A lysine flanked by methionines on a helix stands at the centre of this site on a bacterial DUF2769 domain-containing protein. The binder is an antibody Fv, numbered sequentially along each chain rather than by an antibody convention. All structures and binding changes are computed, not measured, and reflect how a structure prediction model rates each variant's interface.

Target sequence: MAVKPIPFNTETVMKCQCTKCPVQADSACVKGKMSGMKAAMMKNPLQKEDVPGMYCSTGRATCGDTDFSKMCICMTCPIWEEYKLAEGKPMGYFCRDGASM

Starting design: VH: EVQLVESGGGLVQPGRSLRLSCTASGFTLTDYFIDWVRQAPGKGLEWVAEISTVYFASHTEYAESVKGRFTISRDDSKSIVYLQMNSLRTEDTALYYCTRWSLIIDGTTNNVVMDVWGKGTTVTVSS VL: DIQMTQSPSSVSASVGDRVTITCRASQSIGDFLNWYQQKPGKAPKLLIYKASKLESGVPSRFSGSGSGTDFTLTISSLQPEDFASYFCQQFDGAFVTFGGGTKVEME

Predicted starting complex, target first:
């Protein structure tokens, strides 16, 4: 369980490393969302379905063509350290298993 | 202070290649979306290509008219964005601008605009 | 792709005239529309962002309105420095599209 809530906003999206994650690297769905990121960042509030990241806050990825056989890099993300995600569940693969609790 | 300077334009024959450079100064290049926009003589503005920030994995996008022929890339250590233009056609003749998307914060809203432009570099494709 | 139809392509006007320029998107783009001014030999300069918000330093005679598919740029009283070309720009989705431009010229 995370010690404090993980906000879903511009600041946390800019810290998120999911866009660099091998799990998402070959997903056409993720690439489509990447193309729309300028527009997504203008919305207030941000829409979780527009952003291919922050799954530790928002829950499972909606893109279905990710590859969970690839290495998860959640533990290298600034969000991991700042929000103490090692103390919660799951212990990575938030894109597959859902938000940190 | 904040500047973009294009270079590498010139006269080339159809079917040939040319690489444009966009040198950034006064800001951290990798934190911004950088686009190429072209303007044929006496015509309007046409978006060409974009490279995203490092936070979005430097994702690239292309206008349909140049997809497969042009490649946008970035050399982070030199603060340069490139446009590699292959298989050039006469309709690629234009003044090529490099431009930066910038964030305008207006109260609680985020707004993105192309606010920094270079002077452009001219590409003429002619036999 | 989202197409932008800008009209008129040119307008002849005198100092003091009200000038209206329109852009129509082929599908709804919300308010994700910017307006740029371009003087001959110069790069475009931002005038209006998010359909209706004035960029810092832009005179109040410029205004923008609209949302969805229909957008308008208005110059309430044309000044000599306003003879230029004007472009709308959409950026909703993957691609960026400019309108074809409107040249505002001295009558």
């Amino acid at each position: 369980m995370a010690v404090k809530p993980i906000p879903f906003n511009t600041e946390t999206v800019m810290k998120c490393q999911c866009t660099k994650c091998p799990v998402q690297a070959d997903s056409a769905c993720v690439k489509g969302k990447m193309s729309g990121m300028k527009a997504a960042m203008m919305k207030n509030p941000l829409q979780k379905e527009d952003v291919p990241g922050m799954y530790c806050s928002t829950g499972r990825a909606t893109c279905g063509d990710t590859d969970f056989s690839k290495m998860c890099i959640c533990m290298t993300c600034p969000i991991w350290e700042e929000y103490k995600l090692a103390e919660g569940k799951p212990m990575g693969y938030f894109c597959r298993d859902g938000a940190s609790m | 202070e904040v500047q973009l300077v294009e270079s590498g334009g010139g006269l080339v024959q159809p079917g040939r290649s040319l690489r444009l450079s966009c040198t950034a100064s006064g800001f951290t290049l990798t934190d911004y979306f950088i686009d190429w926009v072209r303007q044929a003589p006496g015509k309007g503005l046409e978006w060409v290509a974009e490279i995203s920030t490092v936070y979005f994995a430097s994702h690239t996008e292309y206008a349909e008219s140049v997809k497969g022929r042009f490649t946008i890339s970035r050399d982070d250590s030199k603060s340069i964005v490139y446009l590699q233009m292959n298989s050039l056609r006469t309709e690629d003749t234009a003044l090529y601008y490099c431009t930066r998307w910038s964030l305008i914060i207006d109260g609680t809203t985020n707004n993105v605009v192309m606010d920094v432009w270079g002077k452009g570099t001219t590409v003429t494709v002619s036999s | 792709d989202i197409q932008m139809t800008q009209s008129p392509s040119s307008v002849s006007a005198s100092v003091g005239d009200r000038v209206t320029i329109t852009c129509r998107a082929s599908q709804s783009i919300g308010d994700f529309l910017n307006w740029y001014q371009q003087k001959p030999g110069k790069a475009p300069k931002l005038l209006i962002y998010k359909a209706s918000k004035l960029e810092s330093g832009v005179p109040s005679r410029f205004s923008g309105s609209g949302s969805g598919t229909d957008f308008t740029l208005t110059i309430s009283s044309l000044q000599p420095e306003d003879f230029a070309s004007y472009f709308c720009q959409q950026f909703d989705g993957a691609f960026v599209t400019f309108g074809g431009g409107t040249k505002v010229e001295m009558e």

In the starting design, which is the first lead, that lysine, target Lys38, forms a salt bridge with heavy-chain Glu50 and lies against heavy-chain Phe33 and Trp101. CDR-H2 covers the patch around target Met14, while CDR-H3 and the light chain meet at target Met42.

## Variant 1: heavy-chain V54Y+F56Q

In CDR-H2, Val54 grazes target Lys20, and Phe56 nestles among target Val13, Met14, Met34, Met37 and Met41. Mutating both is predicted to impair binding, and the pair is dropped. The model cannot place this variant reliably. Polar glutamine is probably a poor substitute for a ring in that hydrophobic patch, although the bulkier Tyr54 may contribute.

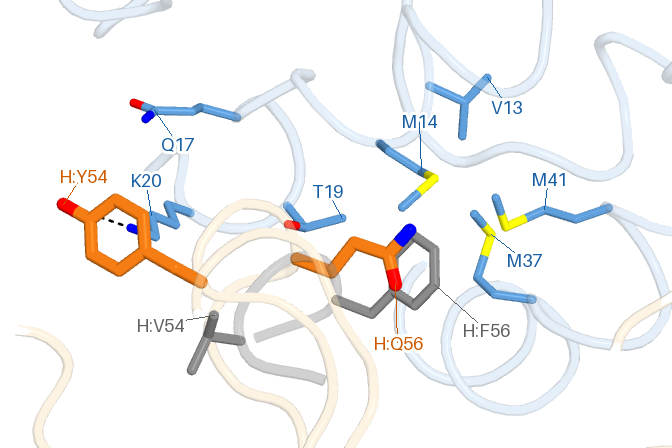
Heavy-chain V54Y+F56Q near target Val13, Met14, Lys20, Met37 and Met41, with old side chains in gray, new ones in orange and target residues in blue. Dashes in these pictures mark polar contacts in a single prediction; the text counts only contacts that most of the models share.

## Variant 2: light-chain G93N

Gly93 of CDR-L3 skims target Ser35, Gly36 and Ala39. Asparagine leaves predicted binding about the same and is not kept. It makes only glancing contact with Ser35, apparently finding no hydrogen-bond partner on the target.

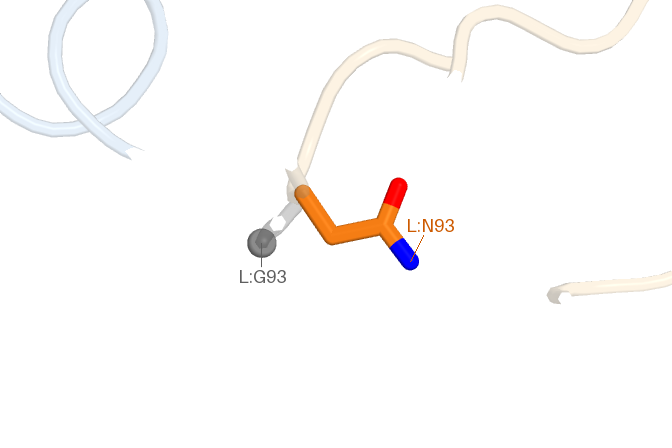
Light-chain G93N, with no target residue near enough to be drawn.

## Variant 3: heavy-chain N111S

Asn111 of CDR-H3 has marginal contact with target Met42. Serine is predicted to improve binding, and this variant becomes the current lead. Ser111 is just as peripheral, but Met42 gains packing from heavy-chain Leu103 and loses it from light-chain Phe91. The smaller side chain may let the loop settle differently; its own contacts do not explain the gain.

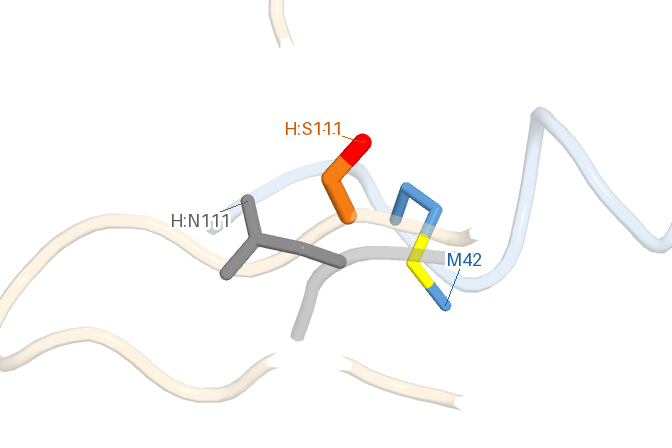
Heavy-chain N111S beside target Met42.

## Variant 4: heavy-chain Y55N+W101E, light-chain D92S

Tyr55 of CDR-H2 rests on target Met14 and has a backbone hydrogen bond to target Thr19. Trp101 of CDR-H3 lies against target Lys38, and Asp92 of CDR-L3 brushes target Ala39. Together the mutations make little difference to predicted binding, so the current lead stands.

Asn55 keeps the Thr19 bond and adds one to the Met14 backbone, Glu101 forms a salt bridge with Lys38, and Ser92 stays peripheral. Heavy-chain Asn110 also gains hydrogen bonds, but heavy-chain Leu103 and light-chain Phe32 and Ala94 each lose some packing. These gains and losses may cancel.

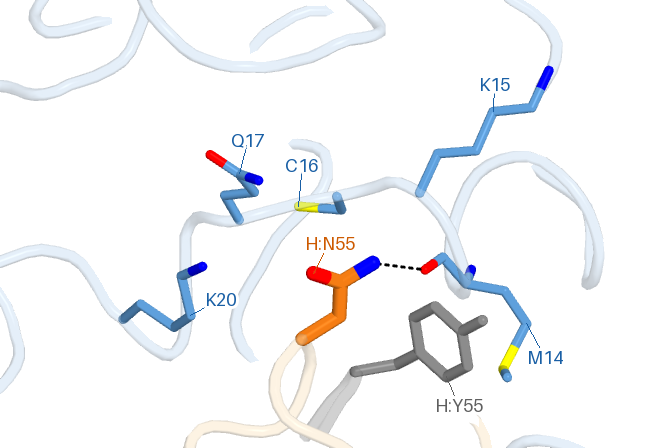
Heavy-chain Y55N near target Met14, Lys15, Cys16, Gln17 and Lys20.

## Variant 5: light-chain F91K+G93Y

Both CDR-L3 residues lightly touch target Ala39, and Gly93 also reaches target Ser35. The pair is predicted to impair binding severely and is discarded. No dependable model of the complex emerges. A charge in place of Phe91 could disturb local packing, or tyrosine could crowd the target helix.

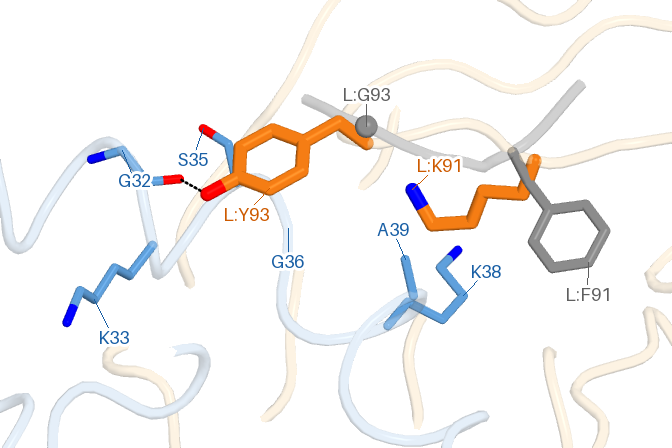
Light-chain F91K+G93Y facing target Ser35, Gly36, Lys38 and Ala39.

## Variant 6: heavy-chain A57D

Ala57 of CDR-H2 sits against target Thr19. Aspartate is predicted to impair binding, so alanine stays. The new contacts are uncertain. Although target Lys20 is nearby, the position may be too confined for a carboxylate, which is costly to remove from water.

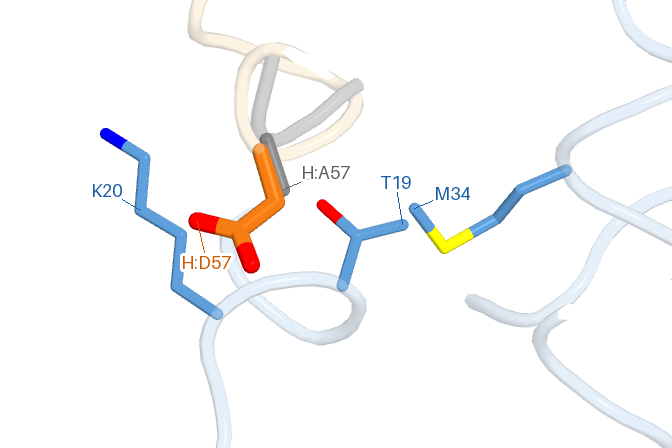
Heavy-chain A57D among target Thr19, Lys20 and Met34.

## Variant 7: heavy-chain Y55W, light-chain F32D

Tyr55 contacts target Met14 and Thr19, while Phe32 of CDR-L1 covers target Ala39 and Met42. This combination is predicted to impair binding and is set aside. Its placement on the target is unresolved. Aspartate plausibly mismatches the nonpolar surface beneath Phe32, and tryptophan may be too large at position 55.

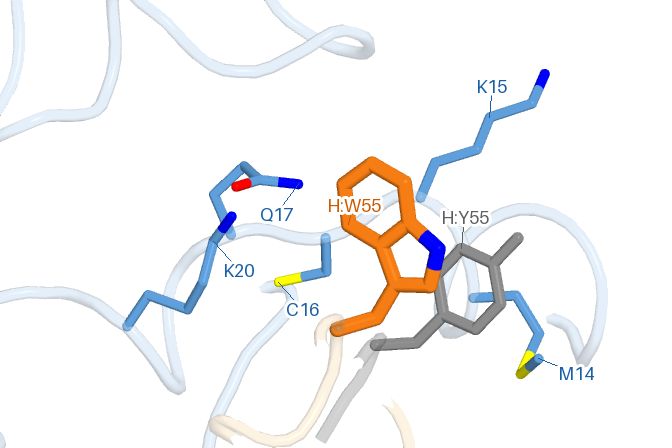
Heavy-chain Y55W near target Met14, Lys15, Cys16, Gln17 and Lys20.

## Variant 8: light-chain V96Q

Val96 of CDR-L3 only just reaches target Lys38. Predicted binding is essentially unchanged with glutamine, and the current lead is retained. Gln96 engages the lysine no more closely, and light-chain Phe32 loses its packing against target Met42 at no evident cost.

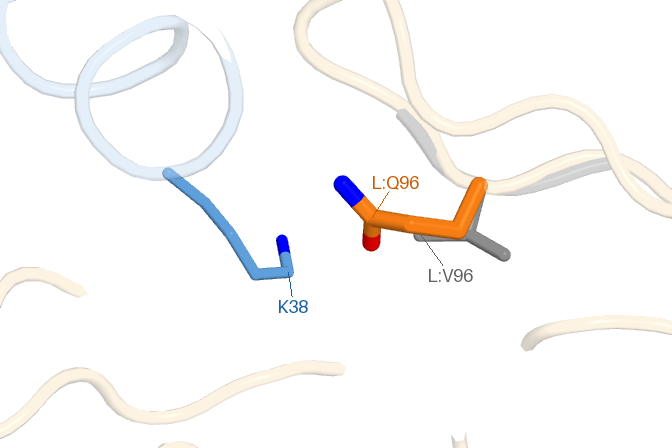
Light-chain V96Q beside target Lys38.

## Variant 9: heavy-chain F56Y, light-chain A94F

In the current lead, Phe56 lies among target Met14, Met37 and Met41, and Ala94 of CDR-L3 abuts target Ser35. The two mutations are predicted to impair binding greatly, and neither is kept. With no trustworthy structure, the cause is open: the tyrosine hydroxyl may lack a partner among the methionines, and phenylalanine may not fit against Ser35.

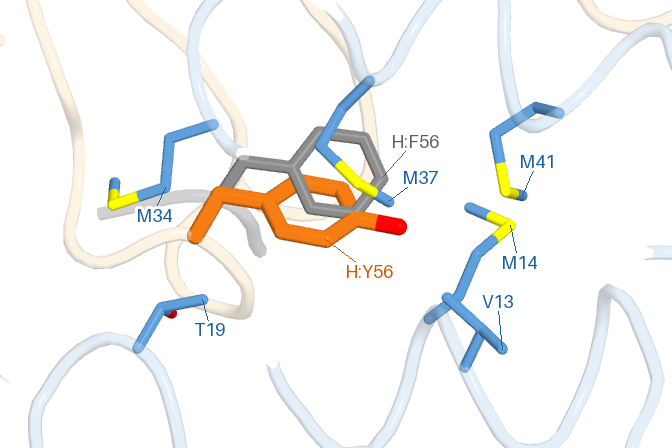
Heavy-chain F56Y among target Val13, Met14, Met34, Met37 and Met41.

## Variant 10: heavy-chain N110H, light-chain F32Y+F91V

Asn110 of CDR-H3 grazes target Met42, Phe91 grazes target Ala39, and Phe32 presses against both. The predicted effect on binding is neutral, leaving the current lead in place. All three new side chains contact Met42, and His110 also reaches target Asn44. Heavy-chain Leu103 meanwhile leaves Met42, which suggests that packing is redistributed without being improved.

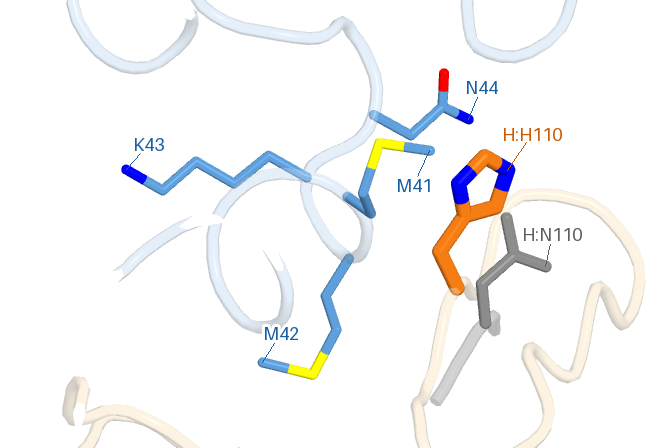
Heavy-chain N110H near target Met41, Met42, Lys43 and Asn44.

## Variant 11: light-chain A94L

Ala94, in contact with target Ser35, is here mutated alone. Leucine is predicted to impair binding and is not adopted. The model settles on no clear binding mode. The simplest inference is that a methyl group fits against the helix here and a bulky side chain does not, in keeping with variant 9.

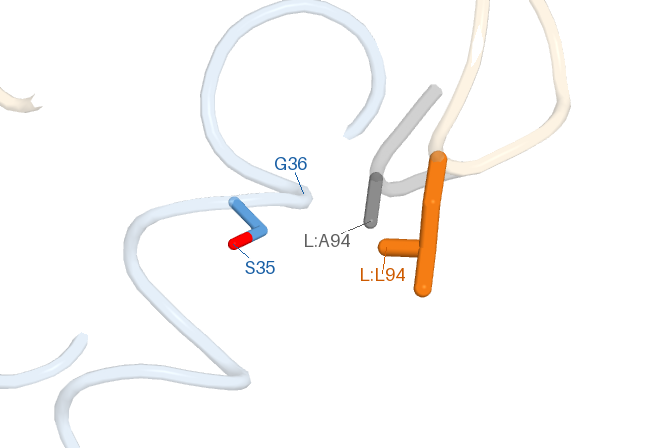
Light-chain A94L facing target Ser35 and Gly36.

## Variant 12: heavy-chain E50S, light-chain F91V+A94Y

Glu50 of CDR-H2 supplies the salt bridge to target Lys38, Phe91 skims target Ala39, and Ala94 meets target Ser35. Replacing all three is predicted to impair binding sharply, and the current lead holds. The complex cannot be modelled with confidence. Because F91V is tolerated in variant 10, the likelier causes are the lost negative charge and the bulk at position 94.

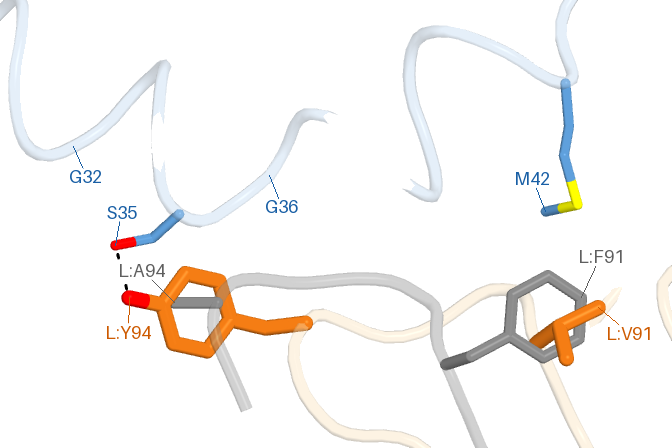
Light-chain F91V+A94Y near target Gly32, Ser35, Gly36 and Met42.

## Variant 13: heavy-chain F33W+V112I

Phe33 of CDR-H1 and Val112 of CDR-H3 both flank target Lys38, and Val112 also touches target Met42. Enlarging the two is predicted to improve binding, and both mutations join N111S in the current lead. Trp33 and Ile112 keep the same partners, while heavy-chain Phe56 regains contact with target Val13. The added nonpolar surface may enclose the lysine's aliphatic stem more snugly, though neither mutation can be credited alone.

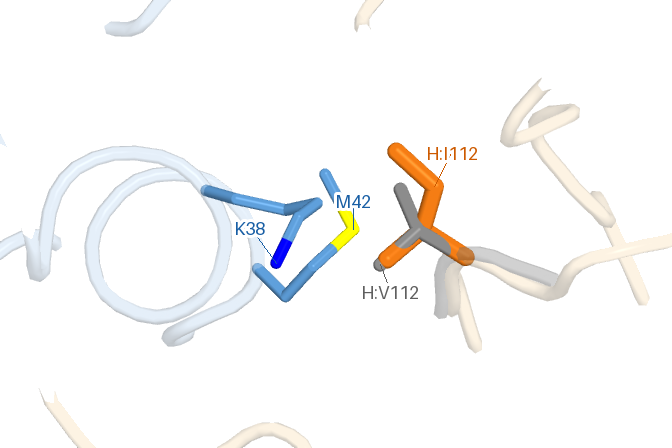
Heavy-chain V112I beside target Lys38 and Met42.

## Variant 14: heavy-chain W33V+A57G

Trp33 lies along target Lys38, and Ala57 now only brushes target Thr19, Lys20 and Met34. Shrinking both is predicted to impair binding substantially, so the variant is dropped. Val33 scarcely reaches the lysine, and heavy-chain His59 and Glu61 lose their hydrogen bonds to target Ser35. These losses, perhaps with added loop flexibility, seem to outweigh gains such as a backbone hydrogen bond from Gly57 to Thr19.

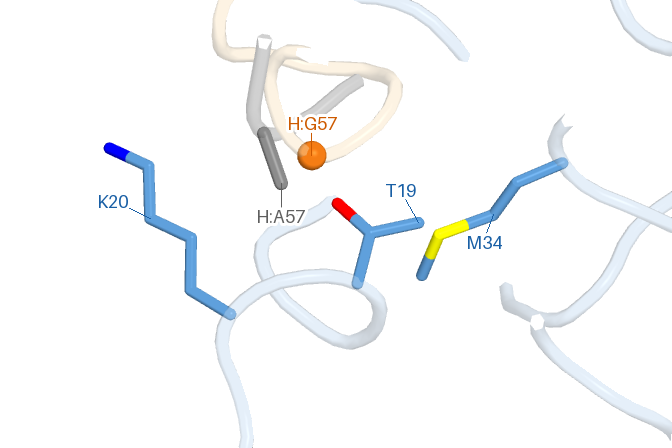
Heavy-chain A57G among target Thr19, Lys20 and Met34.

## Variant 15: heavy-chain S52A+V54D+Y55N

Within CDR-H2, Ser52 has no persistent target contact, Val54 grazes target Lys20, and Tyr55 contacts target Met14 and Thr19. The triple mutation is predicted to improve binding and is carried into the current lead.

Asp54 forms a salt bridge with Lys20. Asn55 keeps the backbone bond to Thr19 and hydrogen-bonds to the backbone of target Val13, Met14 and Cys16, while Ala52 stays off the target. Heavy-chain Trp33 now reaches Met14, Ala57 meets Lys20, and Leu103 takes over from Phe56 at target Met41. Charge pairing and a short amide suited to exposed backbone probably underlie the gain. Y55N also appears in the neutral variant 4, so it may not be enough by itself.

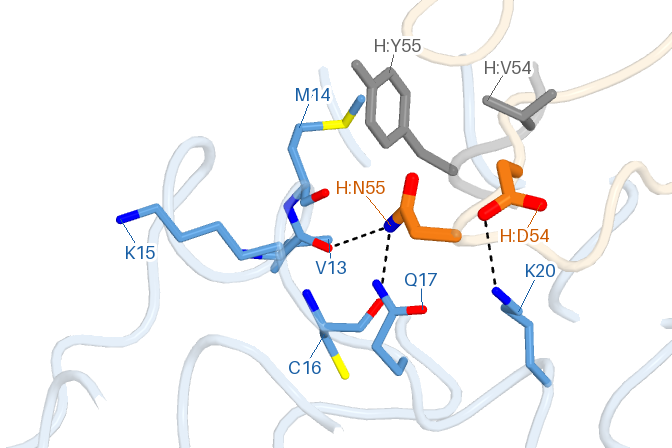
Heavy-chain V54D+Y55N near target Val13, Met14, Cys16 and Lys20.

## Variant 16: heavy-chain D54P+I112V

Asp54 pairs with target Lys20, and Ile112 spans target Lys38 and Met42. These mutations are predicted to impair binding severely and are not retained. Proline forfeits the salt bridge, and valine no longer packs against Lys38. Heavy-chain Asn55 trades its bond to target Val13 for one to Gln17, and heavy-chain Leu103 and Ile105 lose contact with target Met41 and Thr10, respectively. Either mutation could be responsible.

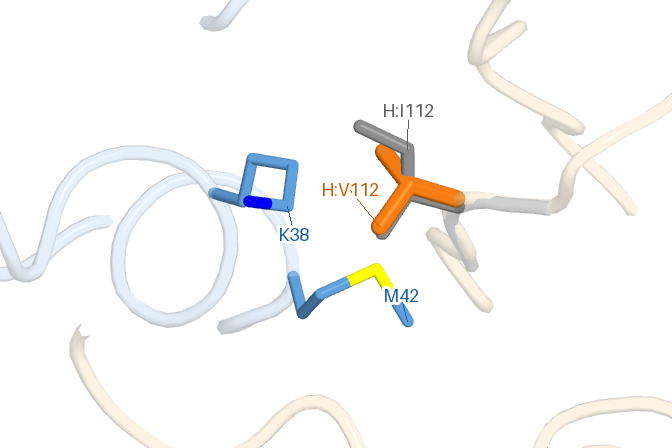
Heavy-chain I112V beside target Lys38 and Met42.

## Variant 17: heavy-chain N110H, light-chain F91I

In the current lead, Asn110 hydrogen-bonds to the backbone of target Met41, and both it and Phe91 rest against target Met42. The pair is predicted to impair binding, and the current lead stands. Both new residues still contact Met42, and His110 gains target Thr10 and Asn44 but gives up the Met41 bond. Heavy-chain Asn55 also loses its bonds to target Val13 and Cys16, and heavy-chain Trp33 leaves target Met14. The cost may therefore lie partly in a shifted fit across the interface.

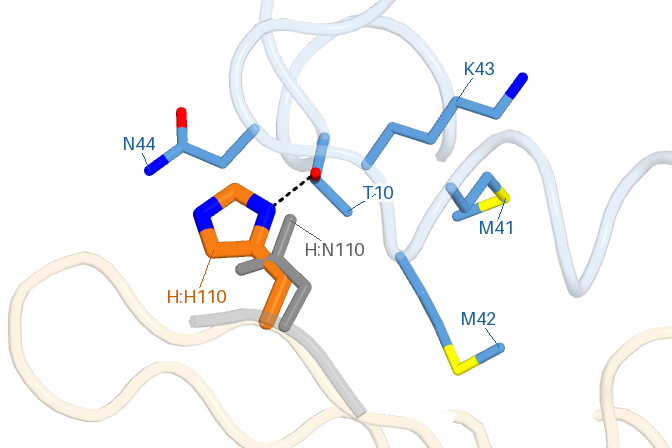
Heavy-chain N110H near target Thr10, Met41, Met42 and Asn44.

## Final design

The best design is variant 15, which carries heavy-chain F33W+S52A+V54D+Y55N+N111S+V112I and the original light chain. It is predicted to bind far better than the starting design, with moderate confidence in the modelled interface.

Final sequence: VH: EVQLVESGGGLVQPGRSLRLSCTASGFTLTDYWIDWVRQAPGKGLEWVAEIATDNFASHTEYAESVKGRFTISRDDSKSIVYLQMNSLRTEDTALYYCTRWSLIIDGTTNSIVMDVWGKGTTVTVSS VL: DIQMTQSPSSVSASVGDRVTITCRASQSIGDFLNWYQQKPGKAPKLLIYKASKLESGVPSRFSGSGSGTDFTLTISSLQPEDFASYFCQQFDGAFVTFGGGTKVEME

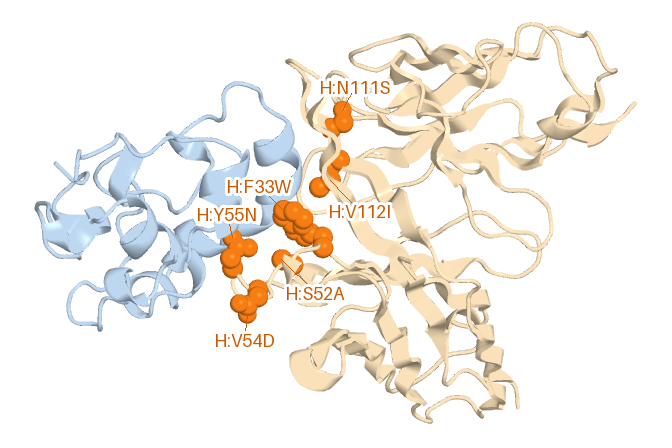
The whole final complex, with the target in pale blue, the binder in pale orange and side chains that differ from the start as orange spheres.

## What the predictions favor

At target Lys38, the predictions favor an acid for the charged tip, heavy-chain Glu50, and large nonpolar side chains along the stem, notably heavy-chain Trp33 and Ile112. In CDR-H2 they favor Asp54 opposite target Lys20, together with Asn55 bonding to the target backbone around Met14. The methionine-rich surfaces suit hydrophobic partners: heavy-chain Phe56 at target Met14 and Met37, and light-chain Phe32 and Phe91 at target Met42. Heavy-chain His59 and Glu61 hydrogen-bond to target Ser35, heavy-chain Asn110 holds the target Met41 backbone, and serine is preferred to asparagine at heavy-chain 111.

The clearest things to avoid are bulk at light-chain 94 and aspartate at heavy-chain 57. Evidence from combined mutations also argues against removing either salt bridge, shrinking the side chains around target Lys38, making heavy-chain 56 more polar, or placing a charge at light-chain 32 or 91.